# Mutations in a minibinder against Cas1

The target is the CRISPR-associated endonuclease Cas1 from the Terrabacteria group.

Target sequence: MQVIFGRPSAPAFKYKIKYYRTFDEIIGQPDFIFESRSRRPPKNHLNALISFGNSFLYTVCLSQIYRTHLDPRIGYLHTTNFRRFTLNLDVAEIFKPIIVDRVIFTLLGRNMITSSDFEKGTEGIMMKERARQCFVSQLEEKLKTTIKHRDIGRNVSYRRLIRLELYKLEKHLMGEKKYEPLIATW

Starting binder sequence: ERRVEYMRRIAVNVKPSDSLRPILEELAEDIMRFFDAENYSTEFTEDEEGGTLIIRLEDPPGHVTTLTLSKDPDGGPDDWFFDVKVVIRLS

The predicted pose of the binder on its target:
């Protein structure tokens, strides 16, 4: 059975483009105008924040995949198992607005990061060390934050929600249960 | 000294006839798609024990992913380890 979850649907792709365009209204700061998504290299402060935060979240998702994968899988790891690395992209898209973008809005809204925290490097706009450390600290605090899980009826951290989402996807791949993605509200 | 770091080893099967570089390059494409990365450089090295692919992202700078295939010294000819190491430098 081939996993198709790693391909964004047309509605999700359109929402991603429209979603970024709302950042200027949410942030409301001239020094942090989105303008457009630039990644080669980032051309402004906001794009540098987005790129760094996304890289952090994708690393966390990767770490959670391997935690769910290790115990049952030694006998299953053949060349065909290499395709499992694409699963993180789909899970990360669920959590990016909830974790990365919300932390960016908080950092900017509270002036915890300002335009003075950036410098022009040889490869585009770069965050200074203090800002990188500040961002990671706030992202880690967000991951520890708990919400009440509807199906479990208990408080669950965002880090655990990522693992639970990956576990649901794993059960779908094994044919045990149909995958139903987490639906987050703002 | 500050960095975000992740390391993991996975047991995998690699046939003796397989070339390591194409395997690592295919895995790199999947991982870079996972990181939503479009601009990166790679460096491949190989010795008698296995092969390594180092991937350096342009955006964000300081993200380095290292992929390694190495033969399991306690296994058969097809028993290998795949290692993933991700580092995001903060300093």

All complex structures here are predictions, and each effect on binding is computed from the modelled interface rather than measured.

## Arg2Ser + Ile88His

Arg2Ser + Ile88His scores below the starting design. Originally, binder Arg2 rests against target Gln133, and Ile88, in the last strand, meets target Phe52 and Ser55. The variant cannot be placed reliably, so its contacts are unknown. A polar histidine may suit that aromatic surface less well than isoleucine, but either mutation could be responsible.

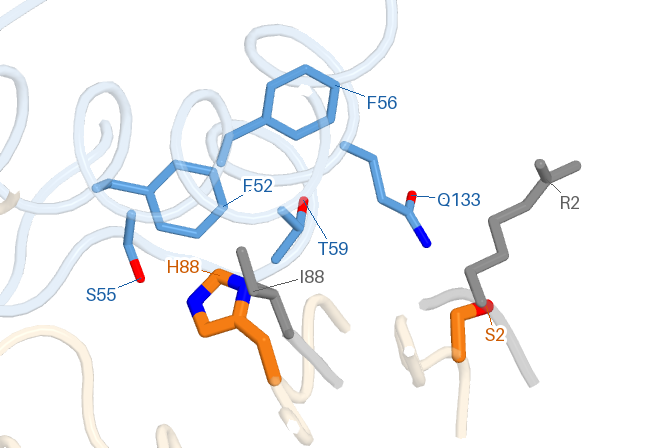
Ile88His and Arg2Ser near target Phe52, Ser55 and Gln133, with old side chains gray, new ones orange and target residues blue. Each close-up shows one of several predicted models, with close polar atoms joined by dashes; some don't hold up in repeat predictions, and the text doesn't count them.

## Ile10Leu + Asn13Ile

Predicted binding is reduced with Ile10Leu + Asn13Ile. In the starting binder's first strand, Ile10 grazes target Phe85 and Asn13 lies against target His78. One mutation moves a side-chain branch and the other removes a polar amide, but without a trustworthy model of the new complex, the cause stays open.

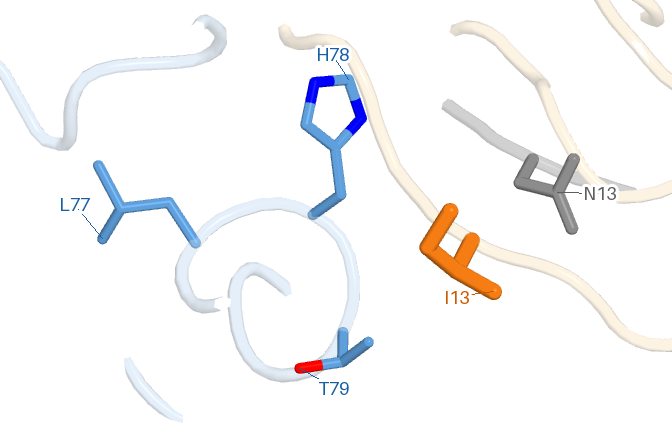
Asn13Ile beside target Leu77, His78 and Thr79.

## Tyr6Ala

Tyr6Ala gives a large predicted gain and becomes the best design so far. The tyrosine, in the first strand, contacts target Leu62 and Ser63. With alanine, the binder shifts and this position sits against target Thr59 and Leu62, which suggests that the bulky ring hinders a better fit on the target helix.

Binder Phe34 also picks up target Leu57 and Glu93, and binder Glu26 forms a salt bridge to target Arg7. Binder Asp36 and Glu38 give up their salt bridges to target Arg39.

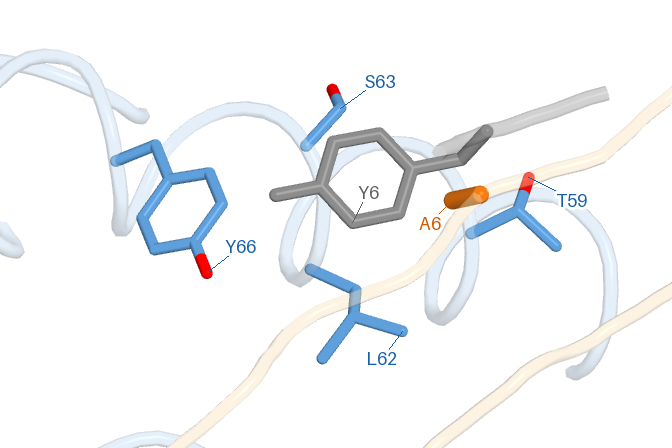
Tyr6Ala with target Thr59, Leu62, Ser63 and Tyr66.

## Ile10Lys + Glu26Lys

Adding Ile10Lys + Glu26Lys leaves predicted binding essentially unchanged, and the pair is not kept. Binder Ile10 contacts target Thr80 and Phe85, while lysine contacts Leu77 and Phe85, perhaps using its long hydrocarbon stem. In the binder's helix, Lys26 loses the salt bridge to target Arg7 and finds no lasting partner. That bridge seems dispensable, unless the two mutations offset each other.

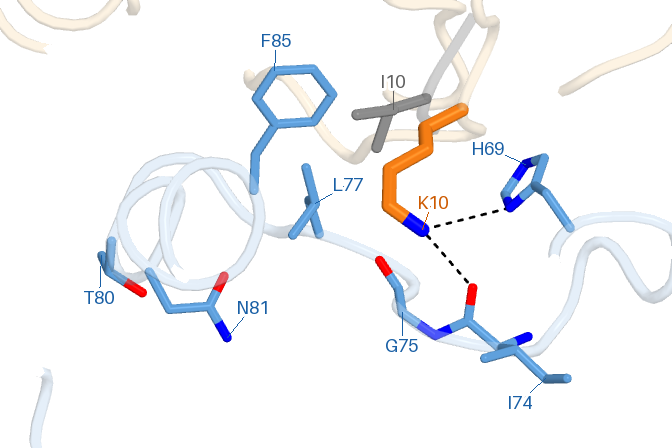
Ile10Lys among target residues including Leu77, Thr80 and Phe85.

## Val4Met

With Val4Met, predicted affinity is much lower. Binder Val4, in the first strand, fits against target Phe56 and Thr59. Methionine keeps both and reaches Val60, but hydrogen bonds from binder Phe35 and Asp36 to target Asn54 and Tyr20 disappear. The longer side chain may disturb how the whole binder sits, at a cost its extra contact cannot repay.

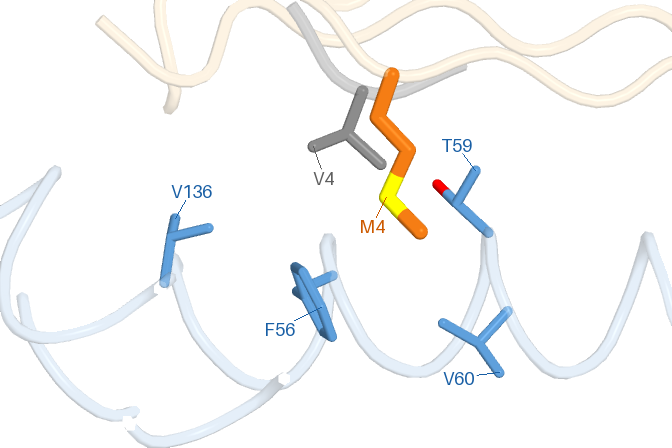
Val4Met next to target Phe56, Thr59, Val60 and Val136.

## Phe34Glu + Phe35Ser

The calculation strongly disfavors Phe34Glu + Phe35Ser. Both rings project from the binder's helix in the best design so far. Phe34 touches target Leu57, Tyr58, Leu89, Ala92, Glu93 and Lys96, while Phe35 lies against target Ser55 and Tyr58. No dependable binding arrangement emerges for the variant. A charged side chain and a small polar one probably cannot replace such broad packing, though their separate costs are unknown.

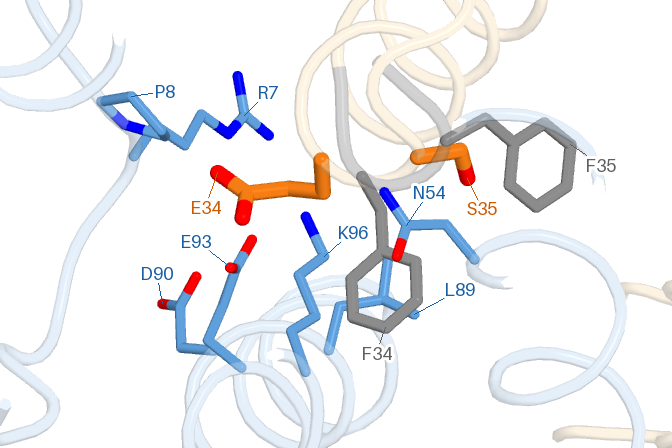
Phe34Glu + Phe35Ser overlaid on the earlier design's pose, near target Asn54, Leu89, Glu93 and Lys96.

## Arg89Phe

Arg89Phe scores about level with the best design so far and is not carried forward. Either residue, in the binder's last strand, hydrogen-bonds to target Arg132 through its backbone. A main-chain interaction can survive a drastic change of side chain, which likely explains the tolerance.

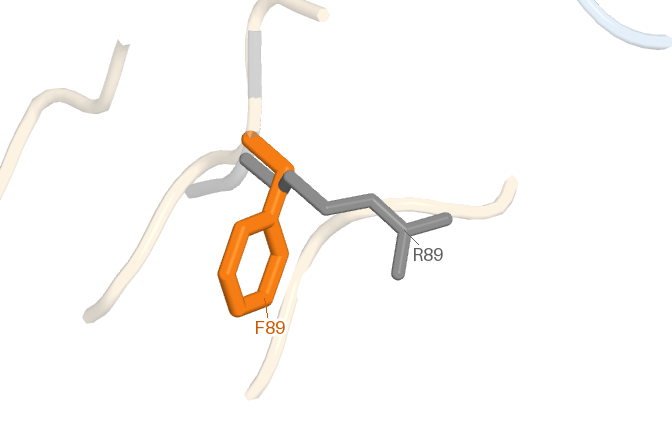
Arg89Phe, with no target residue near enough to be drawn.

## Arg9Val + Asp59Phe

A large predicted loss follows Arg9Val + Asp59Phe. Binder Arg9 has no consistent target partner, and Asp59, in a loop, only brushes target Lys43, Ala48, Ser51 and Ile125. These light contacts do not explain the result, and the variant's placement is uncertain. Phenylalanine might crowd the loop, but an effect of Val9 cannot be excluded.

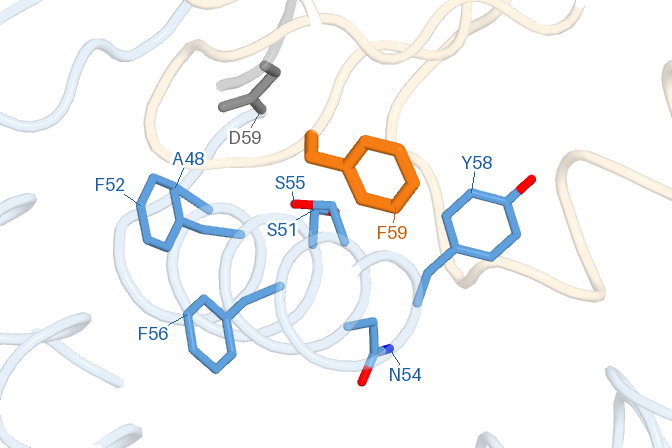
Asp59Phe superimposed on the earlier design's pose, with target Ala48, Ser51, Phe52 and Ser55.

## Ala11Arg + Leu90Asp

Ala11Arg + Leu90Asp scores far below the best design so far. Binder Ala11 skims target Thr80 and Asn81. Near the binder's C terminus, Leu90 leans on target Val136 and makes a backbone hydrogen bond to target Arg132. The variant yields no reliable complex. Aspartate is a plausible culprit beside a hydrophobic valine, although the bulky arginine could also interfere.

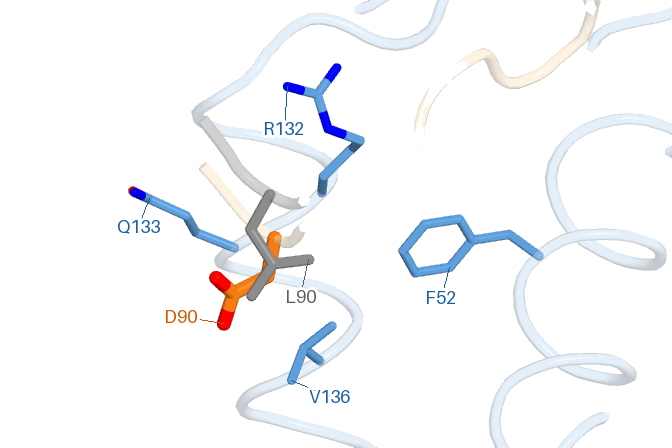
Leu90Asp with target Phe52, Arg132, Gln133 and Val136.

## Arg2Lys + Leu90Ala

Predicted binding is sharply reduced by Arg2Lys + Leu90Ala. Binder residue 2 makes only glancing contact with target Gln133 either way. Ala90 loses the leucine's packing against target Val136 and its backbone hydrogen bond to target Arg132, leaving faint contacts. This points toward a need for hydrophobic bulk at position 90, although neither mutation is tested alone.

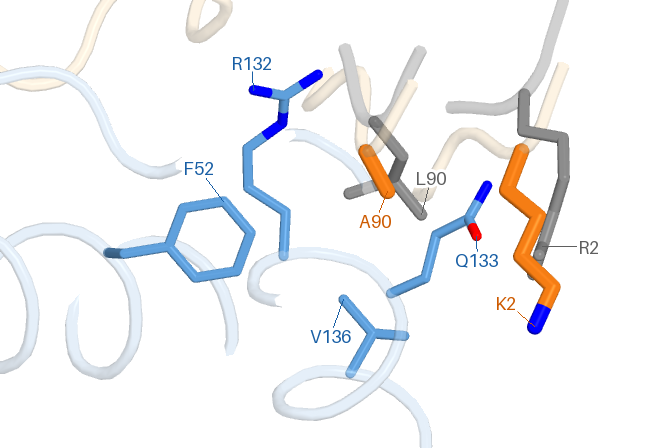
Leu90Ala and Arg2Lys near target Arg132, Gln133 and Val136.

## Met7Phe

Met7Phe is heavily disfavored by the calculation. In the binder's first strand, methionine just reaches target Leu62, and phenylalanine makes no persistent contact, so local packing explains little. The effect may be indirect, since binder Glu26, Phe35 and Asp36 lose their polar links to target Arg7, Asn54 and Tyr20, respectively.

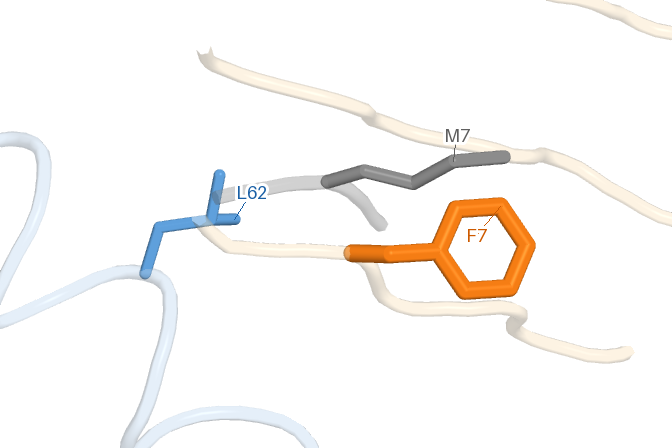
Met7Phe alongside target Leu62.

## Ile10Val + Val12Ala

Ile10Val + Val12Ala brings a steep predicted loss. Binder Ile10 and Val12 together cover target Thr80, Asn81, Phe82 and Phe85. Shortening both probably thins the hydrophobic contact with those target rings, though the new complex is too uncertain to confirm it.

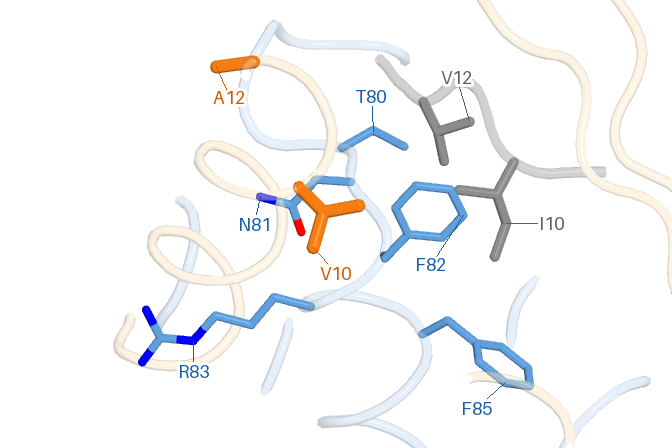
Ile10Val + Val12Ala placed on the earlier design's pose, near target Thr80, Asn81, Phe82 and Phe85.

## Ile10Tyr + Ile31Leu

Predicted affinity is much higher with Ile10Tyr + Ile31Leu, and both join Tyr6Ala in the best design so far. Binder Tyr10 keeps the contact with target Phe85, trades Thr80 for Arg84 and adds a hydrogen bond to target Asn88. Tyrosine seems suited to this mixed site because it offers a ring for packing and a polar tip.

In the binder's helix, Leu31 retains the isoleucine's contact with target Tyr58 but loses Phe85. Elsewhere, binder Asp59 gains a hydrogen bond to the backbone of target Ile125. This variant alone cannot divide the credit between the mutations.

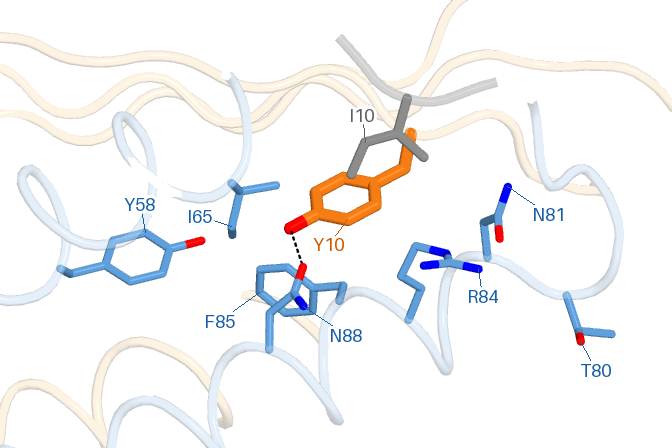
Ile10Tyr with target residues including Arg84, Phe85 and Asn88.

## Val14Ile + Arg33Glu

Val14Ile + Arg33Glu lowers predicted affinity. In a binder loop, Ile14 makes fuller contact with target Phe82 than valine does. In the helix, Glu33 removes a positive charge near target Arg7 and makes a backbone hydrogen bond to target Lys16. Both look helpful locally, but binder Phe34 loses its contacts with target Asn54, and binder Pro60 leaves target Ala48. Those losses may outweigh the additions.

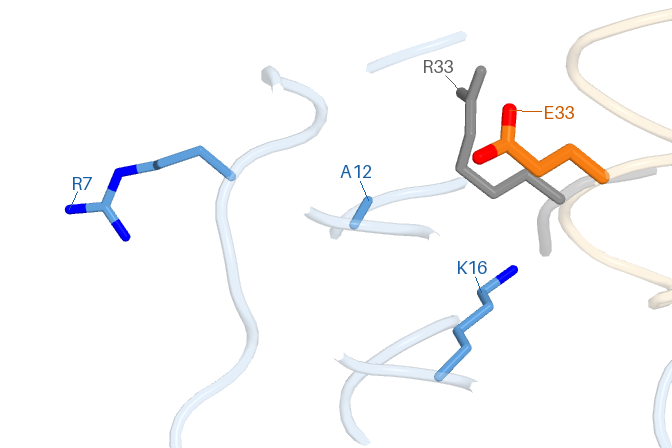
Arg33Glu near target Arg7, Ala12 and Lys16.

## Tyr10Phe

Tyr10Phe scores below the best design so far, so tyrosine stays. The binder's ring still meets target Arg84 and Phe85, but the hydrogen bond to target Asn88 is gone. Because only the hydroxyl is removed, this supports a contribution from that bond, although contacts elsewhere also change, including the loss of those between binder Phe34 and target Asn54.

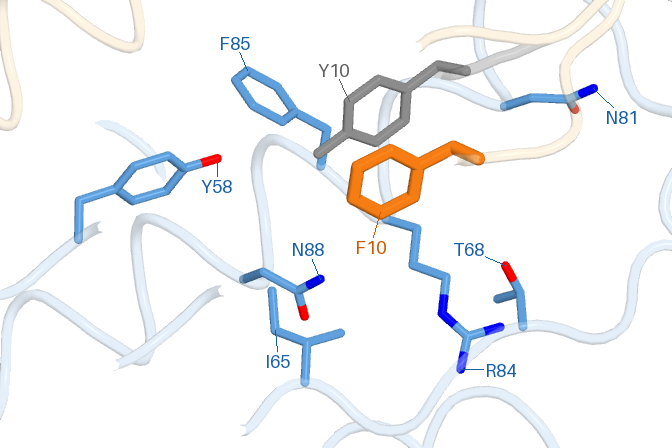
Tyr10Phe beside target Arg84, Phe85 and Asn88.

## The resulting design

The best design overall carries Tyr6Ala + Ile10Tyr + Ile31Leu, and its predicted binding is greatly improved over the start, with a confidently modelled interface.

Final binder sequence: ERRVEAMRRYAVNVKPSDSLRPILEELAEDLMRFFDAENYSTEFTEDEEGGTLIIRLEDPPGHVTTLTLSKDPDGGPDDWFFDVKVVIRLS

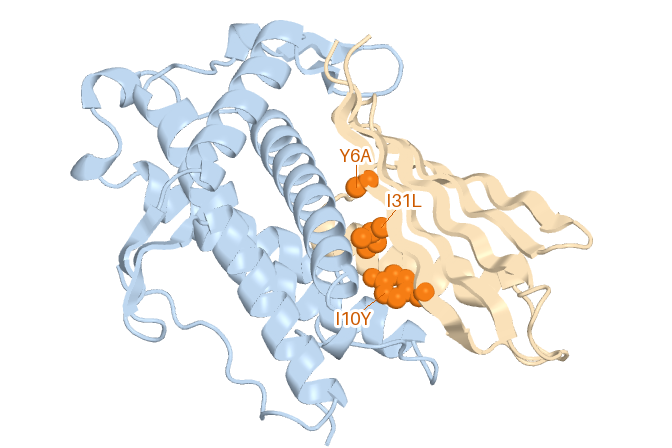
The whole final complex, with the target pale blue, the binder pale orange and side chains that differ from the start as orange spheres.

## What this target wants from a binder

The predictions favor compact side chains where the binder's first strand crosses target Phe56, Thr59 and Leu62: valine over methionine at position 4, and alanine over tyrosine at 6. At position 10 they favor tyrosine, which packs against target Phe85 while hydrogen-bonding to Asn88.

Hydrophobic residues carry much of the remaining modelled interface. Binder Phe34 and Phe35 cover the area around target Tyr58, with Leu31 alongside. Binder Val12 meets target Phe82, binder Ile88 meets target Phe52 and Phe56, and binder Leu90 meets target Val136. The calculations favor keeping the rings at 34 and 35 and aliphatic side chains at the others, though that evidence comes from paired mutations. Position 89 contacts through its backbone and accepts arginine or phenylalanine.

The predictions argue against shrinking those hydrophobic anchors or making them polar, and against phenylalanine at binder position 7 and possibly 59. An added contact or a better charge match need not improve predicted binding when other parts of the interface loosen.